The target is SufT, a putative iron-sulfur cluster assembly protein. Its site combines strands and loops bearing hydrophobic side chains with helices rich in acidic ones.

Target sequence: MRSHNNTWIETERDVPATVIPSGDDVTLNEGTKVMINQEMGDQFTLRTQRGHLVRIEAEDADAIGREPPSGDDETDATDEELEGPVEDRVWDKLSEVYDPEIPIDVTELGLIYECNVEENDDGNHDVHVEMTLTAPGCGMGDVMAQDAMQKVESLPDVDACDVEIVFNPPWTPDRMSDEARLELGMI

Starting binder, a 68-residue minibinder with two helices: SEREMIEEMAEFMRKQVEEAYEITMDAWDEIVRNGLMGKRRAMKRFFKLQRILKRFKRILAALEEALQ

Here is the predicted structure of the unmutated complex.
């Protein structure tokens, strides 16, 4: 069965949108013709008849005839079921782990030195993570490792996650993502 | 003074907006140049940068309004 990605639909209500790439806020008035360019789980990218790209948040999916993600009650799978490669889903879970002193997640800080995902004999996955800390001697390493382990193990197709705290090479701020550097300069 | 403090914050935010804009547009240019519009990870990074840029612009706008 082939899906139709080339169908023009009409927005069912006024919906806030963001222009790509500029970031300008606009409103798509009810009845605006759009084509769904891409579905990204938490957002939709739409193309207008004039050829512009805009995005709408997933909570506004009803404006284009789709179910919002907060409608997990209407999903027939487990709440933890996510689409996509297991490696990407593991990294998404790791992005939920925050440094206790710097309110930025461990992936953005560059604290993850190794993330190995291997398929096991049951068809599920075993994960090994090497993670460091921004400051050696901080007593929160075990807490962060436990948090990471629990979040990764919450994935339905992950059987085990082992998180090892490492200190070599020492972490430096150069490992932070551009996003983290921008946000930290505001903090 | 309060006004001098607000002026300093606005100048700092103008620089932050400029940097965030450049990083965000560079990310978009990379997506277009490399045909990555169908790649979820690249698009998610771009959208995160765009959200940061919008937040900085809102902060700057509030500071500039306070100076009027």
């Amino acid at each position: 069965m082939r899906s139709h990605n080339n169908t023009w639909i009409e927005t069912e209500r006024d919906v806030p949108a963001t222009v790509i790439p500029s970031g300008d806020d606009v409103t798509l008035n009810e009845g605006t013709k759009v084509m769904i360019n891409q579905e990204m789980g938490d957002q939709f990218t739409l193309r207008t008849q004039r050829g512009h790209l805009v995005r709408i948040e997933a909570e506004d999916a009803d404006a284009i005839g789709r179910e919002p993600p907060s409608g997990d009650d209407e999903t027939d799978a487990t709440d933890e079921e996510l689409e996509g490669p297991v490696e990407d889903r593991v990294w998404d879970k790791l992005s939920e782990v925050y440094d206790p002193e710097i309110p930025i997640d461990v992936t953005e800080l560059g604290l993850i030195y190794e993330c190995n995902v291997e398929e096991n004999d049951d068809g599920n996955h075993d994960v090994h993570v090497e993670m460091t800390l921004t400051a050696p001697g901080c007593g929160m390493g075990d807490v962060m490792a436990q948090d990471a382990m629990q979040k990764v193990e919450s994935l339905p197709d992950v059987d085990a996650c082992d998180v090892e705290i490492v200190f070599n090479p020492p972490w430096t701020p150069d490992r932070m993502s551009d996003e983290a550097r921008l946000e930290l300069g505001m903090i | 003074s309060e006004r001098e403090m607000i002026e300093e914050m606005a100048e700092f935010m103008r620089k932050q907006v400029e940097e965030a804009y450049e990083i965000t547009m560079d990310a978009w240019d990379e997506i277009v140049r490399n045909g990555l519009m169908g790649k979820r990870r690249a698009m998610k990074r771009f959208f995160k940068l765009q959200r940061i840029l919008k937040r900085f612009k809102r902060i700057l706008a509030a500071l500039e309004e306070a100076l009027q």

All structures and binding outcomes here are computed predictions, never assay measurements. Each variant is compared with the template, the best design so far. Mutated residues always belong to the binder.

Problem: Is predicted binding worse or better with methionine 25 to isoleucine and arginine 55 to methionine?

Solution: Most likely neither, so the template stays. Ile25, in the first helix, rests on target Pro21 as methionine did. The binder's Arg55, in the second helix, only grazed target Glu183, so little seems lost.

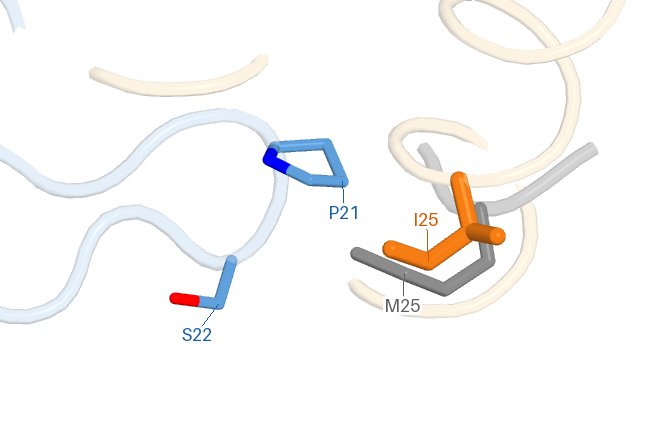
Methionine 25 to isoleucine near target Pro21 and Ser22, with the old side chain gray, the new orange and target residues blue. Here and below, any dashes link polar atoms that lie close in one sampled model; only those that persist from model to model count as bonds in the text.

Problem: Do lysine 48 to isoleucine and leucine 53 to glycine weaken or strengthen the predicted association?

Solution: They weaken it, leaving no reliable pose. Isoleucine cannot reproduce Lys48's salt bridge to target Glu108. The binder's Leu53 hardly met the target, but glycine may destabilize the second helix, which carries both mutations.

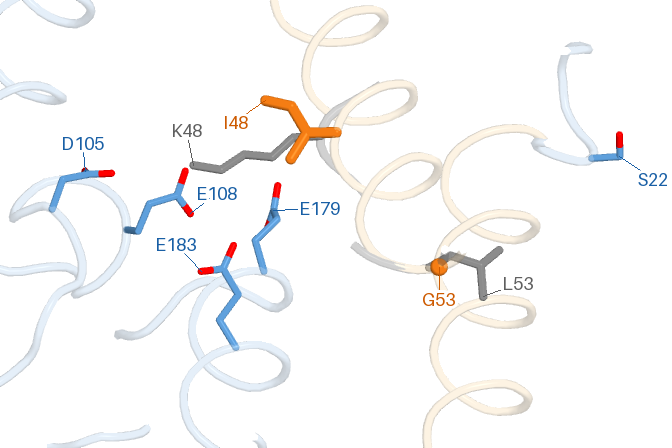
Lysine 48 to isoleucine and leucine 53 to glycine, overlaid on the template's pose, with target Ser22, Glu108 and Glu179.

Problem: With arginine 51 to alanine and lysine 54 to tyrosine, is the variant expected to bind worse?

Solution: Yes, worse, and its placement is uncertain. Both second-helix mutations remove positive charge near target Arg55. However, Lys54 also hydrogen-bonded to target Thr18 and paired with Asp25, which may matter more than any repulsion.

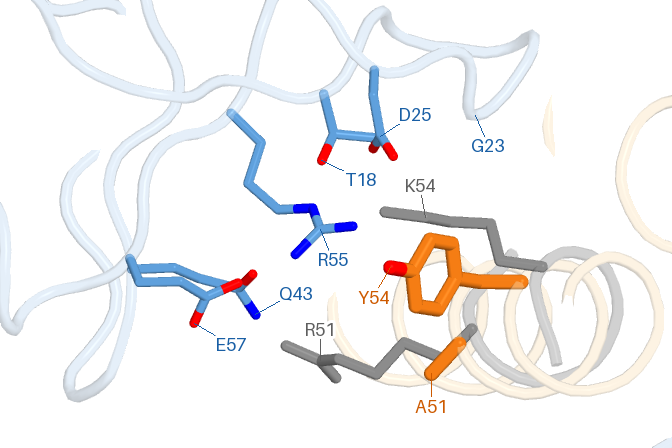
Arginine 51 to alanine and lysine 54 to tyrosine, with target Thr18, Asp25 and Arg55.

Problem: Would alanine 20 to isoleucine with lysine 57 to tyrosine be predicted to mature affinity?

Solution: No, predicted affinity erodes, and no dependable pose emerges. Ala20, in the first helix, lay against target Leu182, where isoleucine may be too bulky. Lys57 only skimmed target Ser22, though its mutation could contribute.

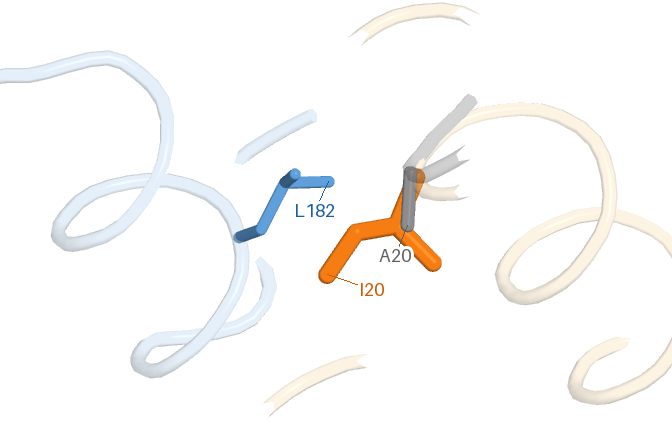
Alanine 20 to isoleucine beside target Leu182.

Problem: After methionine 25 to arginine and arginine 55 to isoleucine, is modelled binding more or less avid?

Solution: Less avid, it seems, with no settled pose. Both positions tolerated uncharged replacements earlier, so a charge against target Pro21 is a plausible cause, although branched Ile55 could also be responsible.

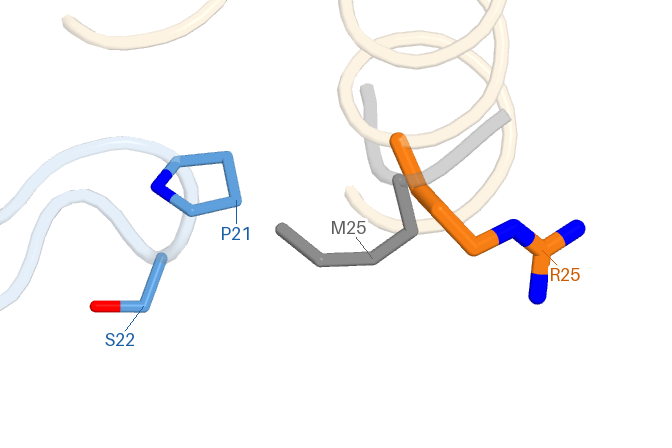
Methionine 25 to arginine near target Pro21 and Ser22.

Problem: Does predicted binding get worse or better with isoleucine 23 to methionine and lysine 39 to asparagine?

Solution: Better, most likely, and this variant becomes the template. Met23, in the first helix, keeps isoleucine's contacts with target Asp178 and Leu182. Loop position 39 has no lasting contact either way. Elsewhere, binder Arg45 settles against target Glu179 but loses its Asp178 salt bridge, and some first-helix packing disappears. These contacts do not explain the gain.

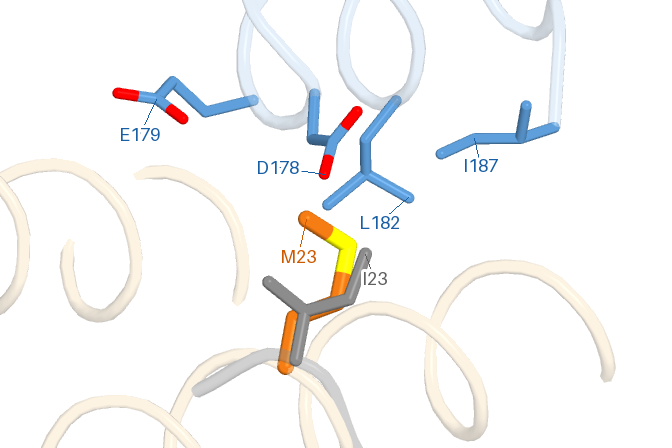
Isoleucine 23 to methionine among target Asp178, Leu182 and Ile187.

Problem: Do phenylalanine 47 to glutamate and arginine 51 to tryptophan weaken or strengthen the modelled association?

Solution: They weaken it greatly, and no credible pose remains. Phe47, in the second helix, lay against target Ile20, Gln43 and Arg55, while Arg51 in this template pairs with target Asp42. Losing either the aromatic packing or the salt bridge could be costly.

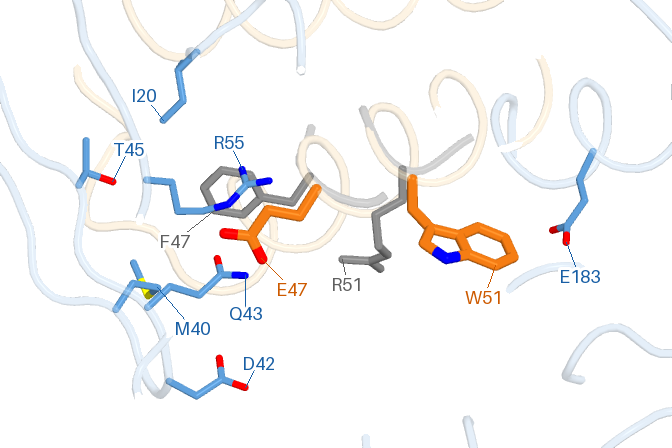
Phenylalanine 47 to glutamate and arginine 51 to tryptophan, with target Ile20, Asp42, Gln43 and Arg55.

Problem: With glutamine 16 to glutamate and methionine 23 to isoleucine, is binding predicted to be worse?

Solution: Yes, worse. Glu16, in the first helix, loses glutamine's hydrogen bond to the backbone of target Leu182, probably because a carboxylate cannot donate one. Ile23 still meets target Asp178 and Leu182, but the reversion may also undo the earlier gain.

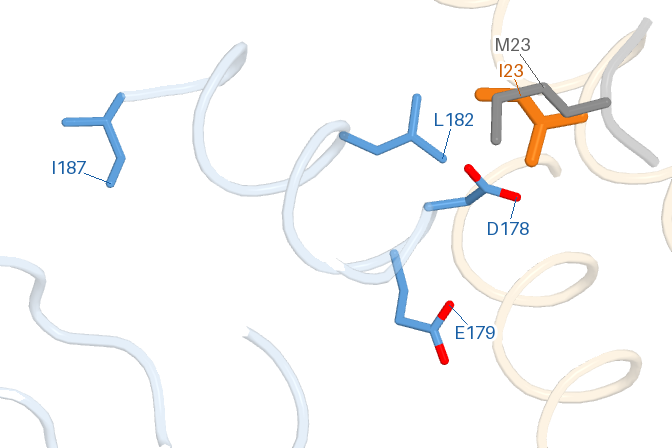
Methionine 23 to isoleucine among target Asp178, Leu182 and Ile187.

Problem: Would arginine 40 to glycine with phenylalanine 47 to leucine count as affinity-maturing in the predictions?

Solution: No, predicted affinity erodes. Gly40, early in the second helix, gives up arginine's salt bridge to target Asp92, and binder Lys44 loses its own. Leu47 keeps target Ile20 and Gln43 but trades Arg55 for Met40 and Thr45. Either mutation could be responsible.

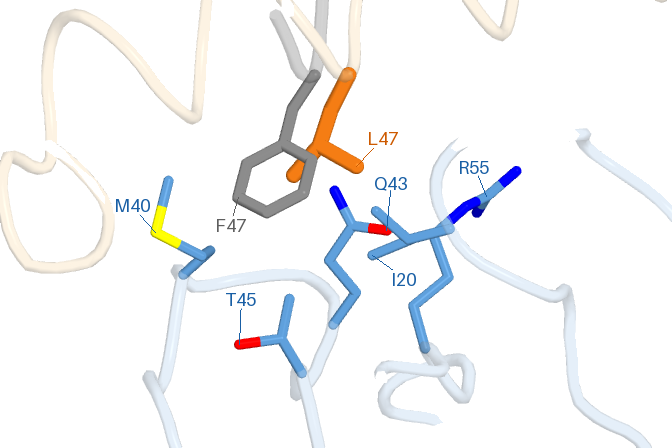
Phenylalanine 47 to leucine, with target Ile20, Met40, Gln43, Thr45 and Arg55.

Problem: After lysine 48 to arginine and arginine 55 to lysine, is predicted binding more or less avid?

Solution: Apparently neither, so the template stands. Arg48 moves its salt bridge from target Glu108 to Asp105, and Lys55 keeps the one arginine makes with target Glu183 in this template. These acidic partners seem to accept either positive side chain.

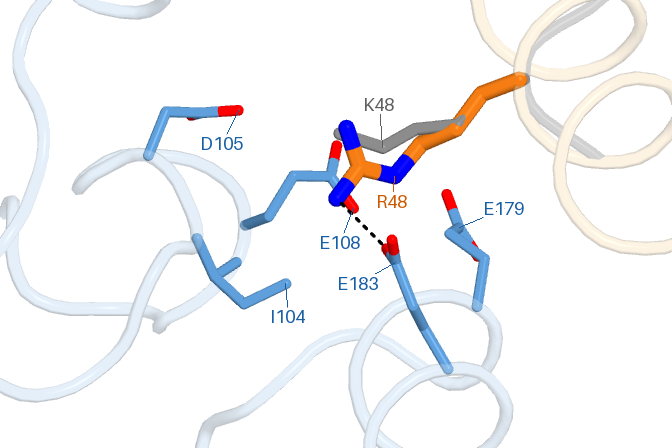
Lysine 48 to arginine near target Asp105, Glu108 and Glu179.

Problem: Is modelled binding worse or better with tryptophan 28 to phenylalanine and lysine 48 to arginine?

Solution: Worse, most likely. Phe28, in the first helix, retains target Ile20 and Pro21 but no longer reaches target Leu53. Arg48 pairs with target Asp105 and Glu183, and it was tolerated in the previous variant, so suspicion falls on the smaller ring.

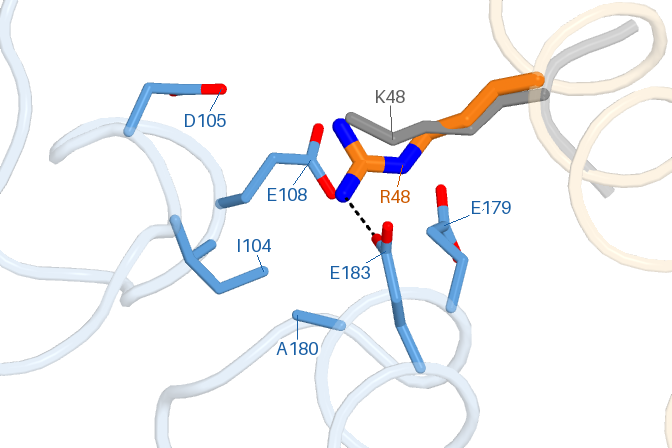
Lysine 48 to arginine near target Asp105, Glu108 and Glu183.

Problem: Do phenylalanine 46 to isoleucine and phenylalanine 47 to tyrosine weaken or strengthen the predicted association?

Solution: They weaken it. Tyr47 keeps its packing and adds a hydrogen bond to target Thr45, but neighboring Ile46 loses target Pro21 and scarcely reaches Ile20. Binder Met37 also loses contact with target Gln38 and Leu53. Reduced hydrophobic coverage plausibly outweighs the new bond.

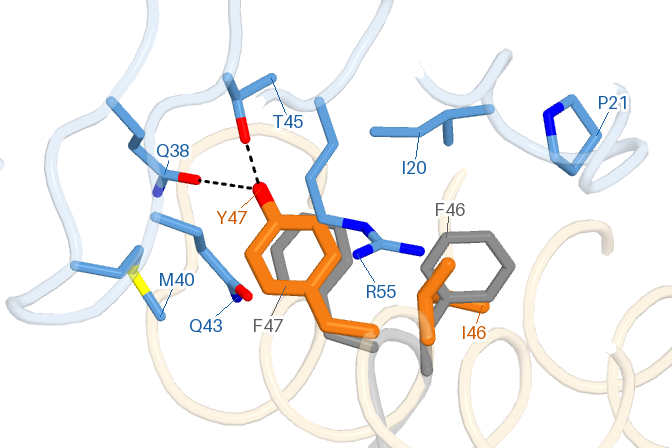
Phenylalanine 46 to isoleucine and phenylalanine 47 to tyrosine, with target Ile20, Pro21 and Thr45.

Problem: With alanine 20 to valine and arginine 51 to lysine, is the variant expected to bind worse?

Solution: Yes, far worse, with no trustworthy pose. Valine may crowd target Leu182, as suspected for isoleucine. Lysine keeps the charge but may not reproduce arginine's pairing with target Asp42. The two effects cannot be separated.

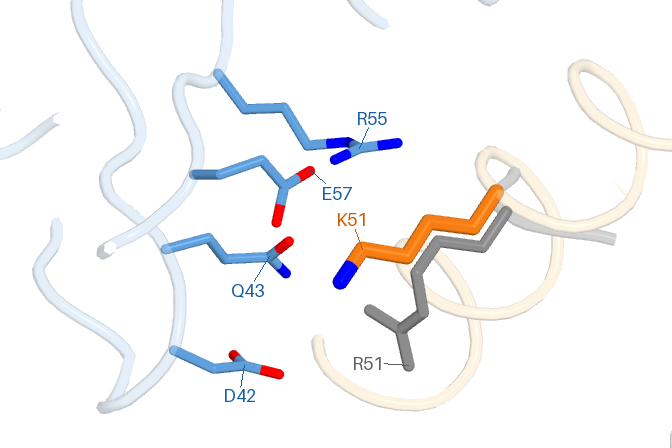
Arginine 51 to lysine, overlaid on the template's pose, near target Asp42 and Arg55.

Problem: Would glutamate 19 to lysine with lysine 48 to tyrosine be predicted to mature affinity?

Solution: Yes, predicted affinity rises greatly, making this the template. Position 19, in the first helix, moves from target Leu182 to Ile187, where lysine packs and hydrogen-bonds to the backbone. Tyr48 gives up the salt bridge but lies across target Glu108, Glu179 and Glu183, hydrogen-bonding to the last. Binder Lys44 gains a hydrogen bond to target Ser95. Broader packing with added polar bonds may explain the gain, though neither mutation is isolated.

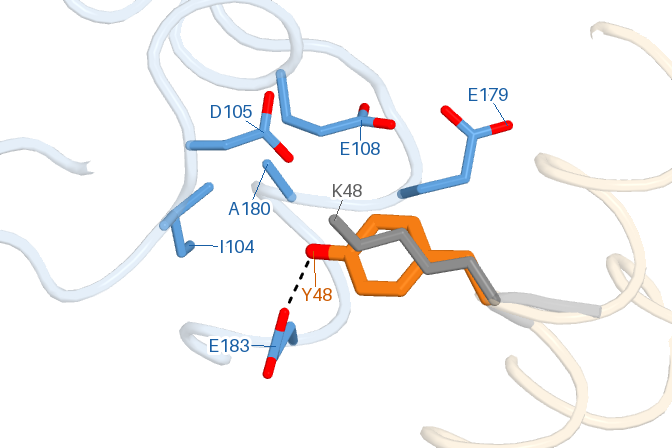
Lysine 48 to tyrosine among target Glu108, Glu179 and Glu183.

Problem: After aspartate 26 to glutamate and arginine 40 to histidine, is modelled binding more or less avid?

Solution: More avid, it seems, and both mutations are kept. His40 stays against target Met40, replaces the Asp92 salt bridge with a hydrogen bond, and exchanges a backbone bond to Glu83 for packing on Asp88. The compact ring may fit better. Position 26 makes no persistent contact, though glutamate may stabilize the first helix.

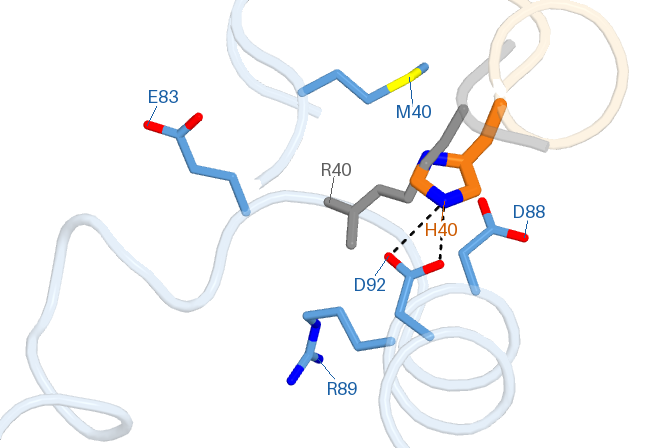
Arginine 40 to histidine near target Met40, Asp88 and Asp92.

This variant is the best overall, predicted to bind far better than the starting binder. It carries the mutations to Lys19, Met23, Glu26, Asn39, His40 and Tyr48.

Final sequence: SEREMIEEMAEFMRKQVEKAYEMTMEAWDEIVRNGLMGNHRAMKRFFYLQRILKRFKRILAALEEALQ

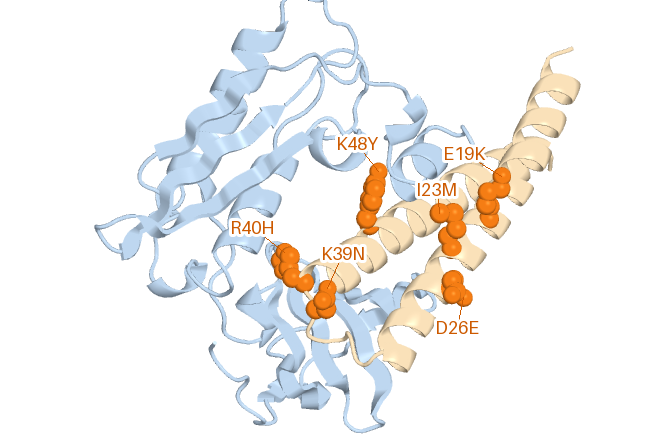
The final complex, with the target pale blue, the binder pale orange and side chains that differ from the start as orange spheres.

The predictions favor large aromatics over the target's Ile20 and Pro21 patch, supplied by binder Trp28, Phe46 and Phe47. Around target Leu182 and Ile187, they favor a small residue at binder position 20, methionine at 23, and hydrogen-bond donors at 16 and 19.

Along the acidic helices, they favor binder Tyr48 and His40, which combine packing with hydrogen bonding, alongside positive Lys44, Arg45 and Arg55. On the strands, binder Gln50 and Lys54 supply polar anchors. Arg51 also seems worth keeping, although its salt bridge is absent from the final model.

Because mutations came in pairs, individual blame remains an inference. Still, the predictions discourage shrinking the aromatics, enlarging Ala20, placing glycine in the second helix, and introducing charge at binder positions 16, 25 or 47.